# Design review of a minibinder against a Bacillales DNA starvation/stationary phase protection protein

Target sequence: MAIEHAHSHRHPEESAAITLNHLVANLGVLYVKLHQYHWHVKGPHFFTLHAKFEELYNDTTGYFDSFAERLLQLGERPYSTLQEFNEHAFIKEEVYQQEIHADKMVEDLVNDYRAIRDYTVKGIELAGNEGDTVTEDMLIEYKNNLDFQLWNLQAYLGKDATEGE

Starting binder sequence: ESEEEREERRLRRILRQAAKNVGEELSSAEEDEVVGSGMTIIELLEAYAEIRRSSSSSSLSLLERLREFRRRRR

Predicted structure:
Amino acid sequence: MAIEHAHSHRHPEESAAITLNHLVANLGVLYVKLHQYHWHVKGPHFFTLHAKFEELYNDTTGYFDSFAERLLQLGERPYSTLQEFNEHAFIKEEVYQQEIHADKMVEDLVNDYRAIRDYTVKGIELAGNEGDTVTEDMLIEYKNNLDFQLWNLQAYLGKDATEGE
Amino acid sequence: ESEEEREERRLRRILRQAAKNVGEELSSAEEDEVVGSGMTIIELLEAYAEIRRSSSSSSLSLLERLREFRRRRR
């Protein structure tokens, strides 16, 4: 038996912890993006959307903090600078240089929330596989919240919750 | 829907978001290439982070850079 298999089974970066850290980065970006929309929204639904975007960034702040603190509980280092958020987030942000219609703001958020939801589901699977029942529970609760927010945002657009999935 | 189909759908969604973030829009054929390669979501995000860090003067598309990332990691 001359050759040992030196190769790890594990893809080095598939873990619940990596997923949490990607969520931290994306929620850091989303927080800023929701403030941008909160400040700039105009139109007949201003009062409702101005309030809704504030509700959403307060909600986002809670999960952002919870996931970063969970990483610390696991002995991991959360991303904690704007540079790290930018490098690891898939959520698009843009400088506000021209008017964005309120409906486009909401459509863009639906796309962001769906991507975050899909990544959260991956994190649930990984945490479950690792036996990390606490992280799994936290991510399931977040997924429930994301489904609620997606229903609301889609309803604003006149759509059923799963339309365009 | 099978677990493979759910994972594929998730990968495509995240890939589209990453492409938009670098100013690109992938065709269905380009998405199919990434999916067919066996790239995982986490592998995609690792490649994407590397691309963001080294950003400066490359003229390569996101897909070309993903191909290069996978080639180096084989």

All structures and binding effects described here came from computation, not from measurement.

1. With Ile14→Lys/Arg53→Asp present, the binder's hold was predicted to loosen sharply. In the starting design, Ile14 on helix 1 lay against the target's Phe90 and Tyr119, and Arg53 on helix 3 formed a salt bridge with target Glu87. The variant could not be placed reliably. Either a charge beside aromatic rings or an acid facing another acid could have been responsible.

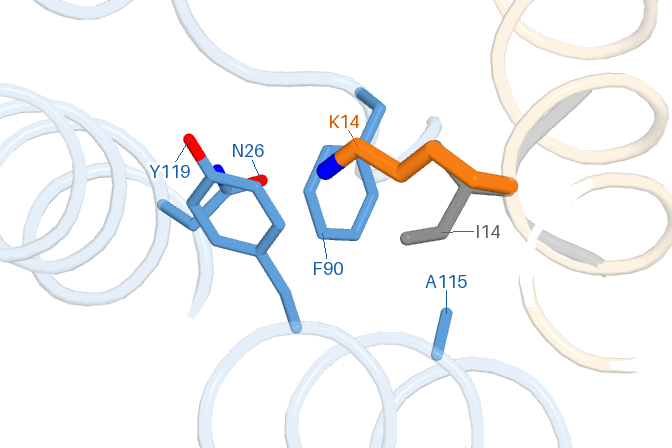
Ile14→Lys laid onto the earlier pose, with the old side chain gray, the new one orange, and target Phe90, Ala115 and Tyr119 blue. In every panel, a dashed line is a polar contact in that particular model; the description keeps to bonds found in a majority of the models.

2. Variant Ala49→Leu, assessed against the target, showed a large loss in predicted affinity. The small helix 3 alanine had rested against target His88, and no dependable binding arrangement emerged with leucine. This suggested little room for a bulky side chain.

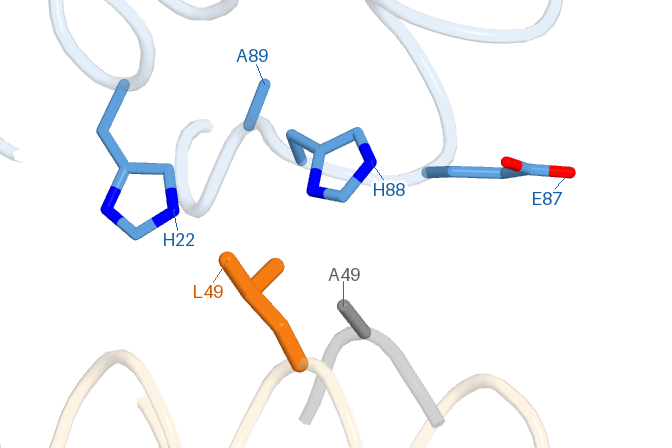
Ala49→Leu with target His22, Glu87, His88 and Ala89.

3. Arg10→Lys/Ile41→Gln was predicted to strongly disfavor complex formation. Arg10 on helix 1 had lain along target Asp118 and Val121 and paired with Glu125, while Ile41 on helix 3 touched target Tyr119. The variant's position was uncertain, and the effect of a shorter basic side chain could not be separated from that of a polar one beside the ring.

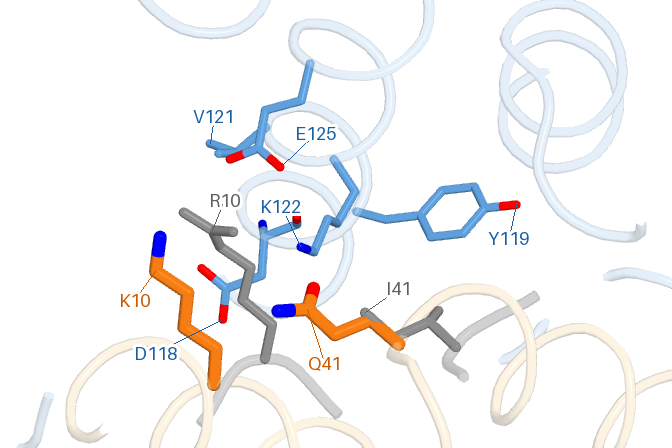
Arg10→Lys/Ile41→Gln with target Asp118, Tyr119, Val121 and Glu125.

4. The affinity prediction for Arg52→Ser was a steep decline from the current lead, still the starting design. Arg52 on helix 3 had hydrogen-bonded to target Asn86, including its backbone, and leaned on Asn86 and Glu87. Serine was probably too short to do the same, although no trustworthy complex was available to confirm it.

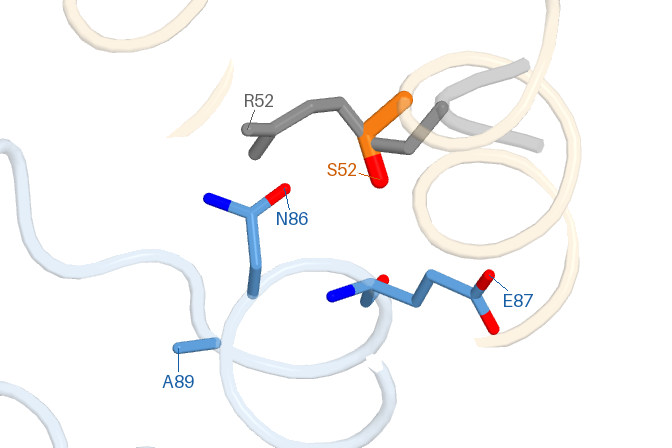
Arg52→Ser laid onto the earlier pose, with target Asn86, Glu87 and Ala89.

5. With Asn21→Trp in place, the binder's grip was expected to weaken greatly. Asn21 on helix 1 had hydrogen-bonded to the backbone of target Ile91 and touched Lys92. The variant had no well-defined placement, plausibly because a large ring could not reproduce a small amide's fit against the backbone.

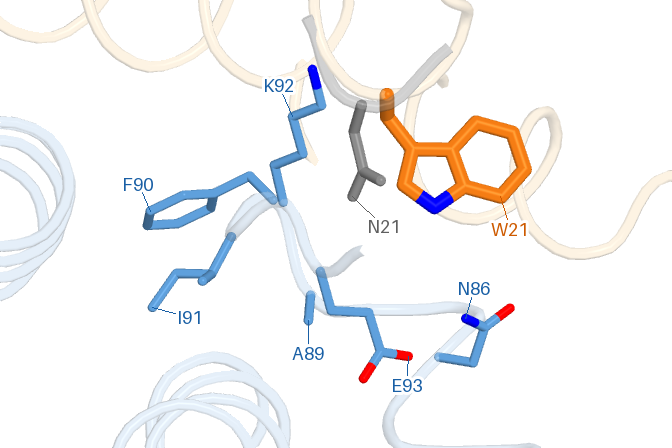
Asn21→Trp laid onto the earlier pose, with target Phe90, Ile91 and Lys92.

6. Variant Arg10→Lys gave a large loss in computed affinity. Even without the Ile41 replacement of variant 3, it left the binder with no reliable placement. Positive charge alone was therefore insufficient, and arginine's reach or its broad guanidinium group probably mattered along target Asp118, Val121 and Glu125.

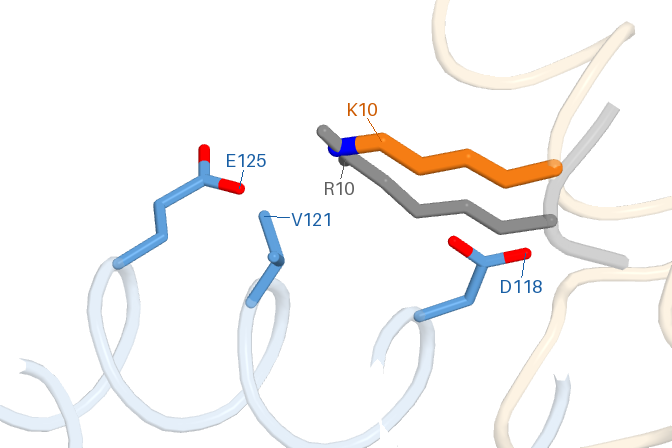
Arg10→Lys with target Asp118, Val121 and Glu125.

7. Arg10→Asn/Arg53→Leu was expected to make complex formation far less favorable. The neutral replacements removed the charges that had paired with target Glu125 and Glu87, respectively, and no convincing bound structure was obtained. The result fitted a need for arginine at binder position 10, but did not isolate either replacement.

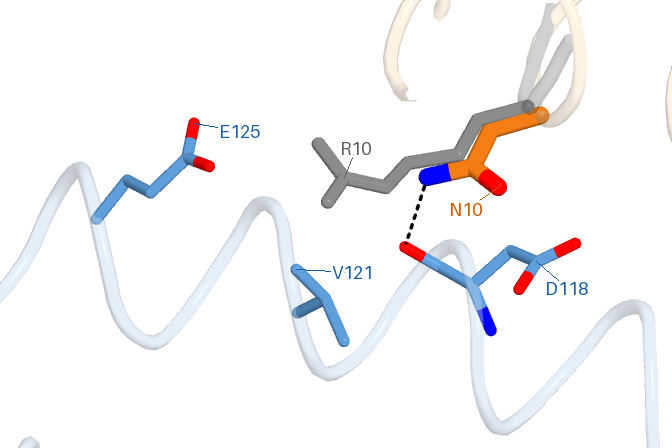
Arg10→Asn with target Asp118, Val121 and Glu125.

8. For Asn21→Glu, modelled affinity fell far below that of the current lead. How this variant sat on the target was unresolved. Glutamate is longer than asparagine and lacks its hydrogen-bond donor, so it may have lost the bond to target Ile91. Together with tryptophan, it pointed to a preference for a compact, neutral polar group.

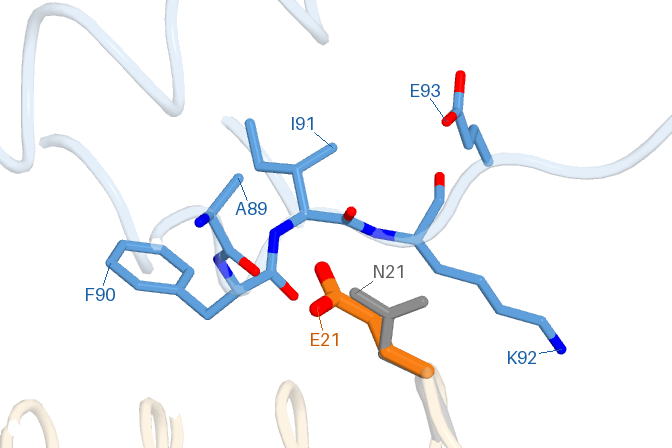
Asn21→Glu laid onto the earlier pose, with target Ile91, Lys92 and Glu93.

9. With Ala18→Val present, the binder's hold was predicted to tighten. Both residues at this helix 1 position only grazed target Phe90, so direct contact did not explain the gain. Nearby, binder Lys20 gained a salt bridge with target Asp108, binder Ile14 moved from target Tyr119 to Ala115, and binder Asn21 traded its hydrogen bond with target Ile91 for one with Lys92. Binder Gln17 lost its bond to target Asp112. Valine may have shifted how the helix sat, and this variant became the current lead.

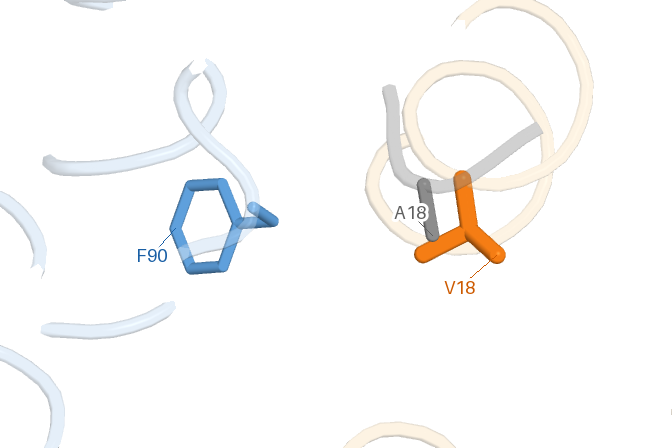
Ala18→Val with target Phe90.

10. Variant Arg10→Leu/Arg53→Asp showed a large loss in predicted affinity. Leu10 still touched target Asp118 but lost Val121 and the salt bridge to Glu125, while Asp53 put a negative charge beside target Glu87. Binder Arg6 paired with Glu125 instead, and binder Glu7 settled against target Lys122, without rescuing the result. Either replacement could have contributed.

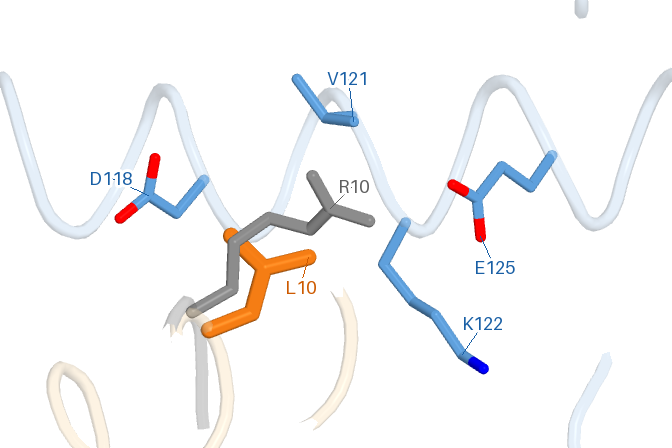
Arg10→Leu with target Asp118, Val121, Lys122 and Glu125.

11. Arg53→Met was predicted to disfavor complex formation. Methionine still lay against target Glu87 but could not form arginine's salt bridge. The decline was milder than in the double replacements involving this position, and it suggested that the charge pairing added something beyond simple contact.

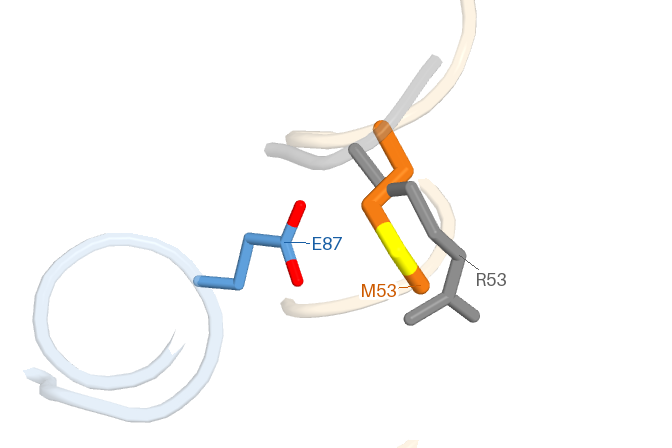
Arg53→Met with target Glu87.

12. The affinity prediction for Tyr48→Lys was an improvement over the current lead. The helix 3 tyrosine had only brushed target Ala89 and Phe90, whereas lysine hydrogen-bonded to the backbone of target Asn86, Glu87 and Ala89. Its ammonium group probably suited the carbonyls exposed where that target helix ends. On helix 1, Ile14 returned from target Ala115 to Tyr119, Gln17 regained target Asp112 and Ala115, and Asn21 lost target Lys92. Lys48 was carried forward with Val18.

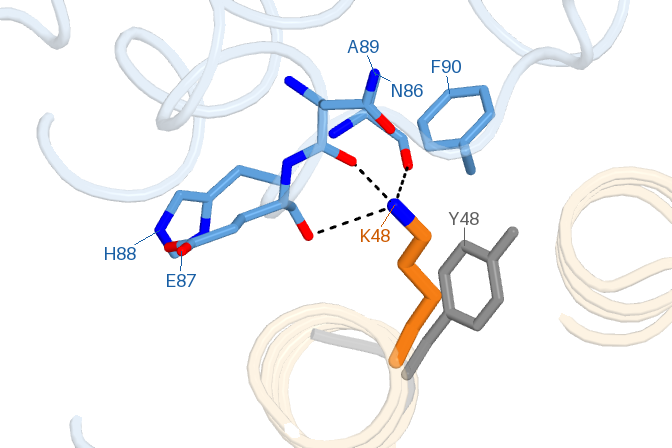
Tyr48→Lys with target Asn86, Glu87, Ala89 and Phe90.

13. With Gln17→Ala/Ile42→Phe in place, the binder's grip was expected to strengthen. Ala17 kept contact with target Phe90 but gave up Ala115 and the hydrogen bond to Asp112. On helix 3, Ile42 had touched target Glu14 and Ile18, and phenylalanine also reached Tyr119, Lys122 and Leu126. Binder Glu43 meanwhile lost its contacts with target His11. The ring's broader coverage was a plausible source of the gain, but neither replacement was tried alone. Both entered the current lead.

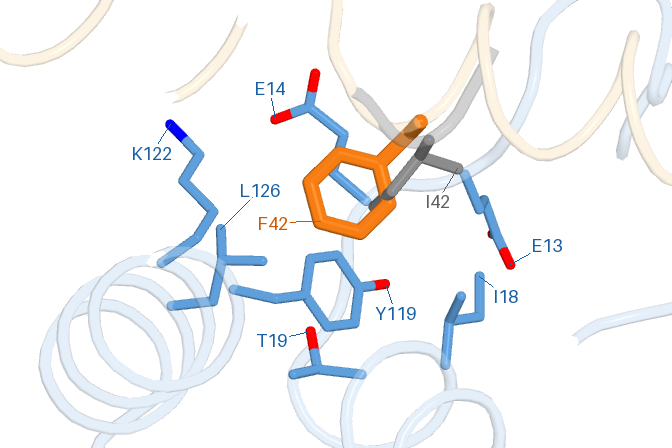
Ile42→Phe with target Glu14, Ile18, Tyr119, Lys122 and Leu126.

14. Variant Ala49→Arg gave a loss in computed affinity. Alanine by now rested on target Glu87, and arginine touched both Glu87 and His88. Binder Arg52 gained a hydrogen bond to target Asn86 but no longer lay against Glu87. As with leucine, the extra bulk may have disturbed the close approach of helix 3.

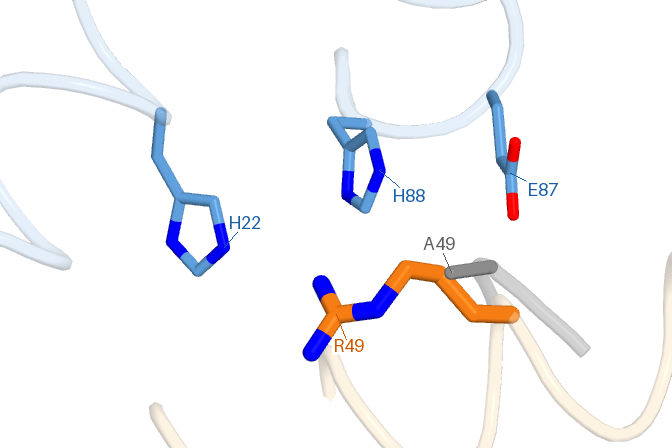
Ala49→Arg with target His22, Glu87 and His88.

15. Ile14→Thr/Arg72→Asn was predicted to strongly disfavor complex formation. Ile14 had nestled against target Phe90 and Ala115, while the smaller, more polar threonine made no lasting contact. Position 72 on helix 4 had no persistent contact before or after. Lost hydrophobic packing at position 14 was thus the likelier cause, consistent with variant 1, although neither variant isolated it.

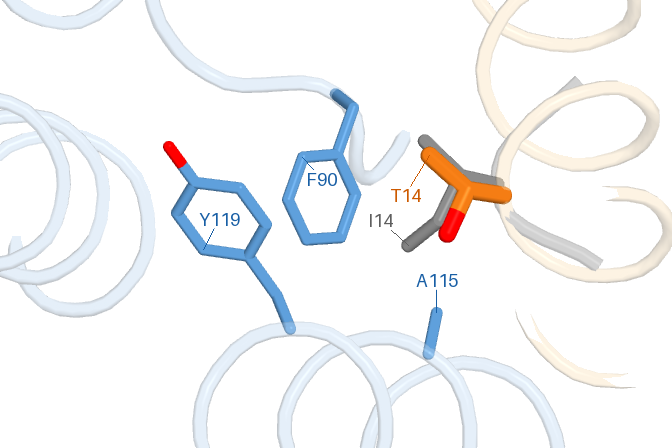
Ile14→Thr with target Phe90, Ala115 and Tyr119.

16. For Glu3→Leu, modelled affinity stayed about level with the current lead. Glu3, near the start of helix 1, had sat close to the similarly charged target Glu125, and leucine formed no stable contact. Any repulsion there was apparently minor, and the replacement was not kept.

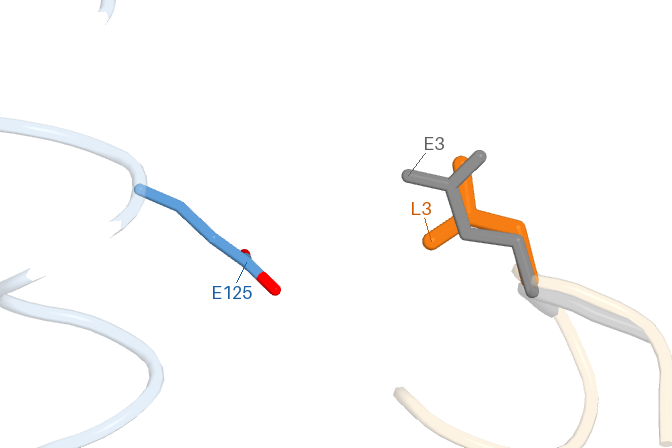
Glu3→Leu with target Glu125.

The best design overall was variant 13, which carried Gln17→Ala/Ala18→Val/Ile42→Phe/Tyr48→Lys. It was predicted to bind far better than the starting design, and its interface was modelled with confidence.

Final binder sequence: ESEEEREERRLRRILRAVAKNVGEELSSAEEDEVVGSGMTIFELLEAKAEIRRSSSSSSLSLLERLREFRRRRR

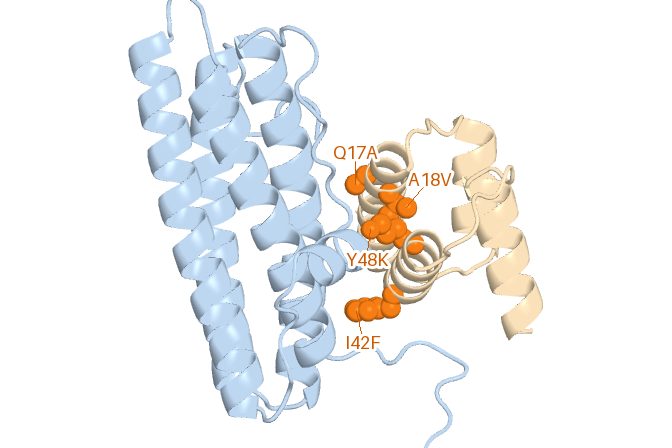
The whole final complex, with the target pale blue, the binder pale orange, and side chains that differ from the start as orange spheres.

The predictions favored a hydrophobic center over the target's Phe90 and Tyr119, supplied by binder Ile14, Ala17, Ile41, Phe42 and Leu45. An aromatic ring at binder position 42 extended this patch to target Leu126, though its benefit was seen only together with Ala17. Valine was preferred to alanine at position 18, apparently indirectly. Leu45 was never varied, and Ile14 and Ile41 never alone.

Around that center, they favored specific polar side chains on the binder: lysine at 48 for the backbone of target Asn86, Glu87 and Ala89, asparagine at 21 for the backbone near target Ile91, and arginines at 52 and 53 beside target Glu87. Arginine was also preferred at 10, along target Asp118 and Val121, even though its salt bridge to Glu125 was absent from the final model.

They argued against bulk at binder position 49, a large or acidic residue at 21, a short one at 52, loss of the positive charge at 53, and even the conservative lysine at 10. Less directly, they also disfavored a polar or charged side chain at 14, facing the target's Phe90.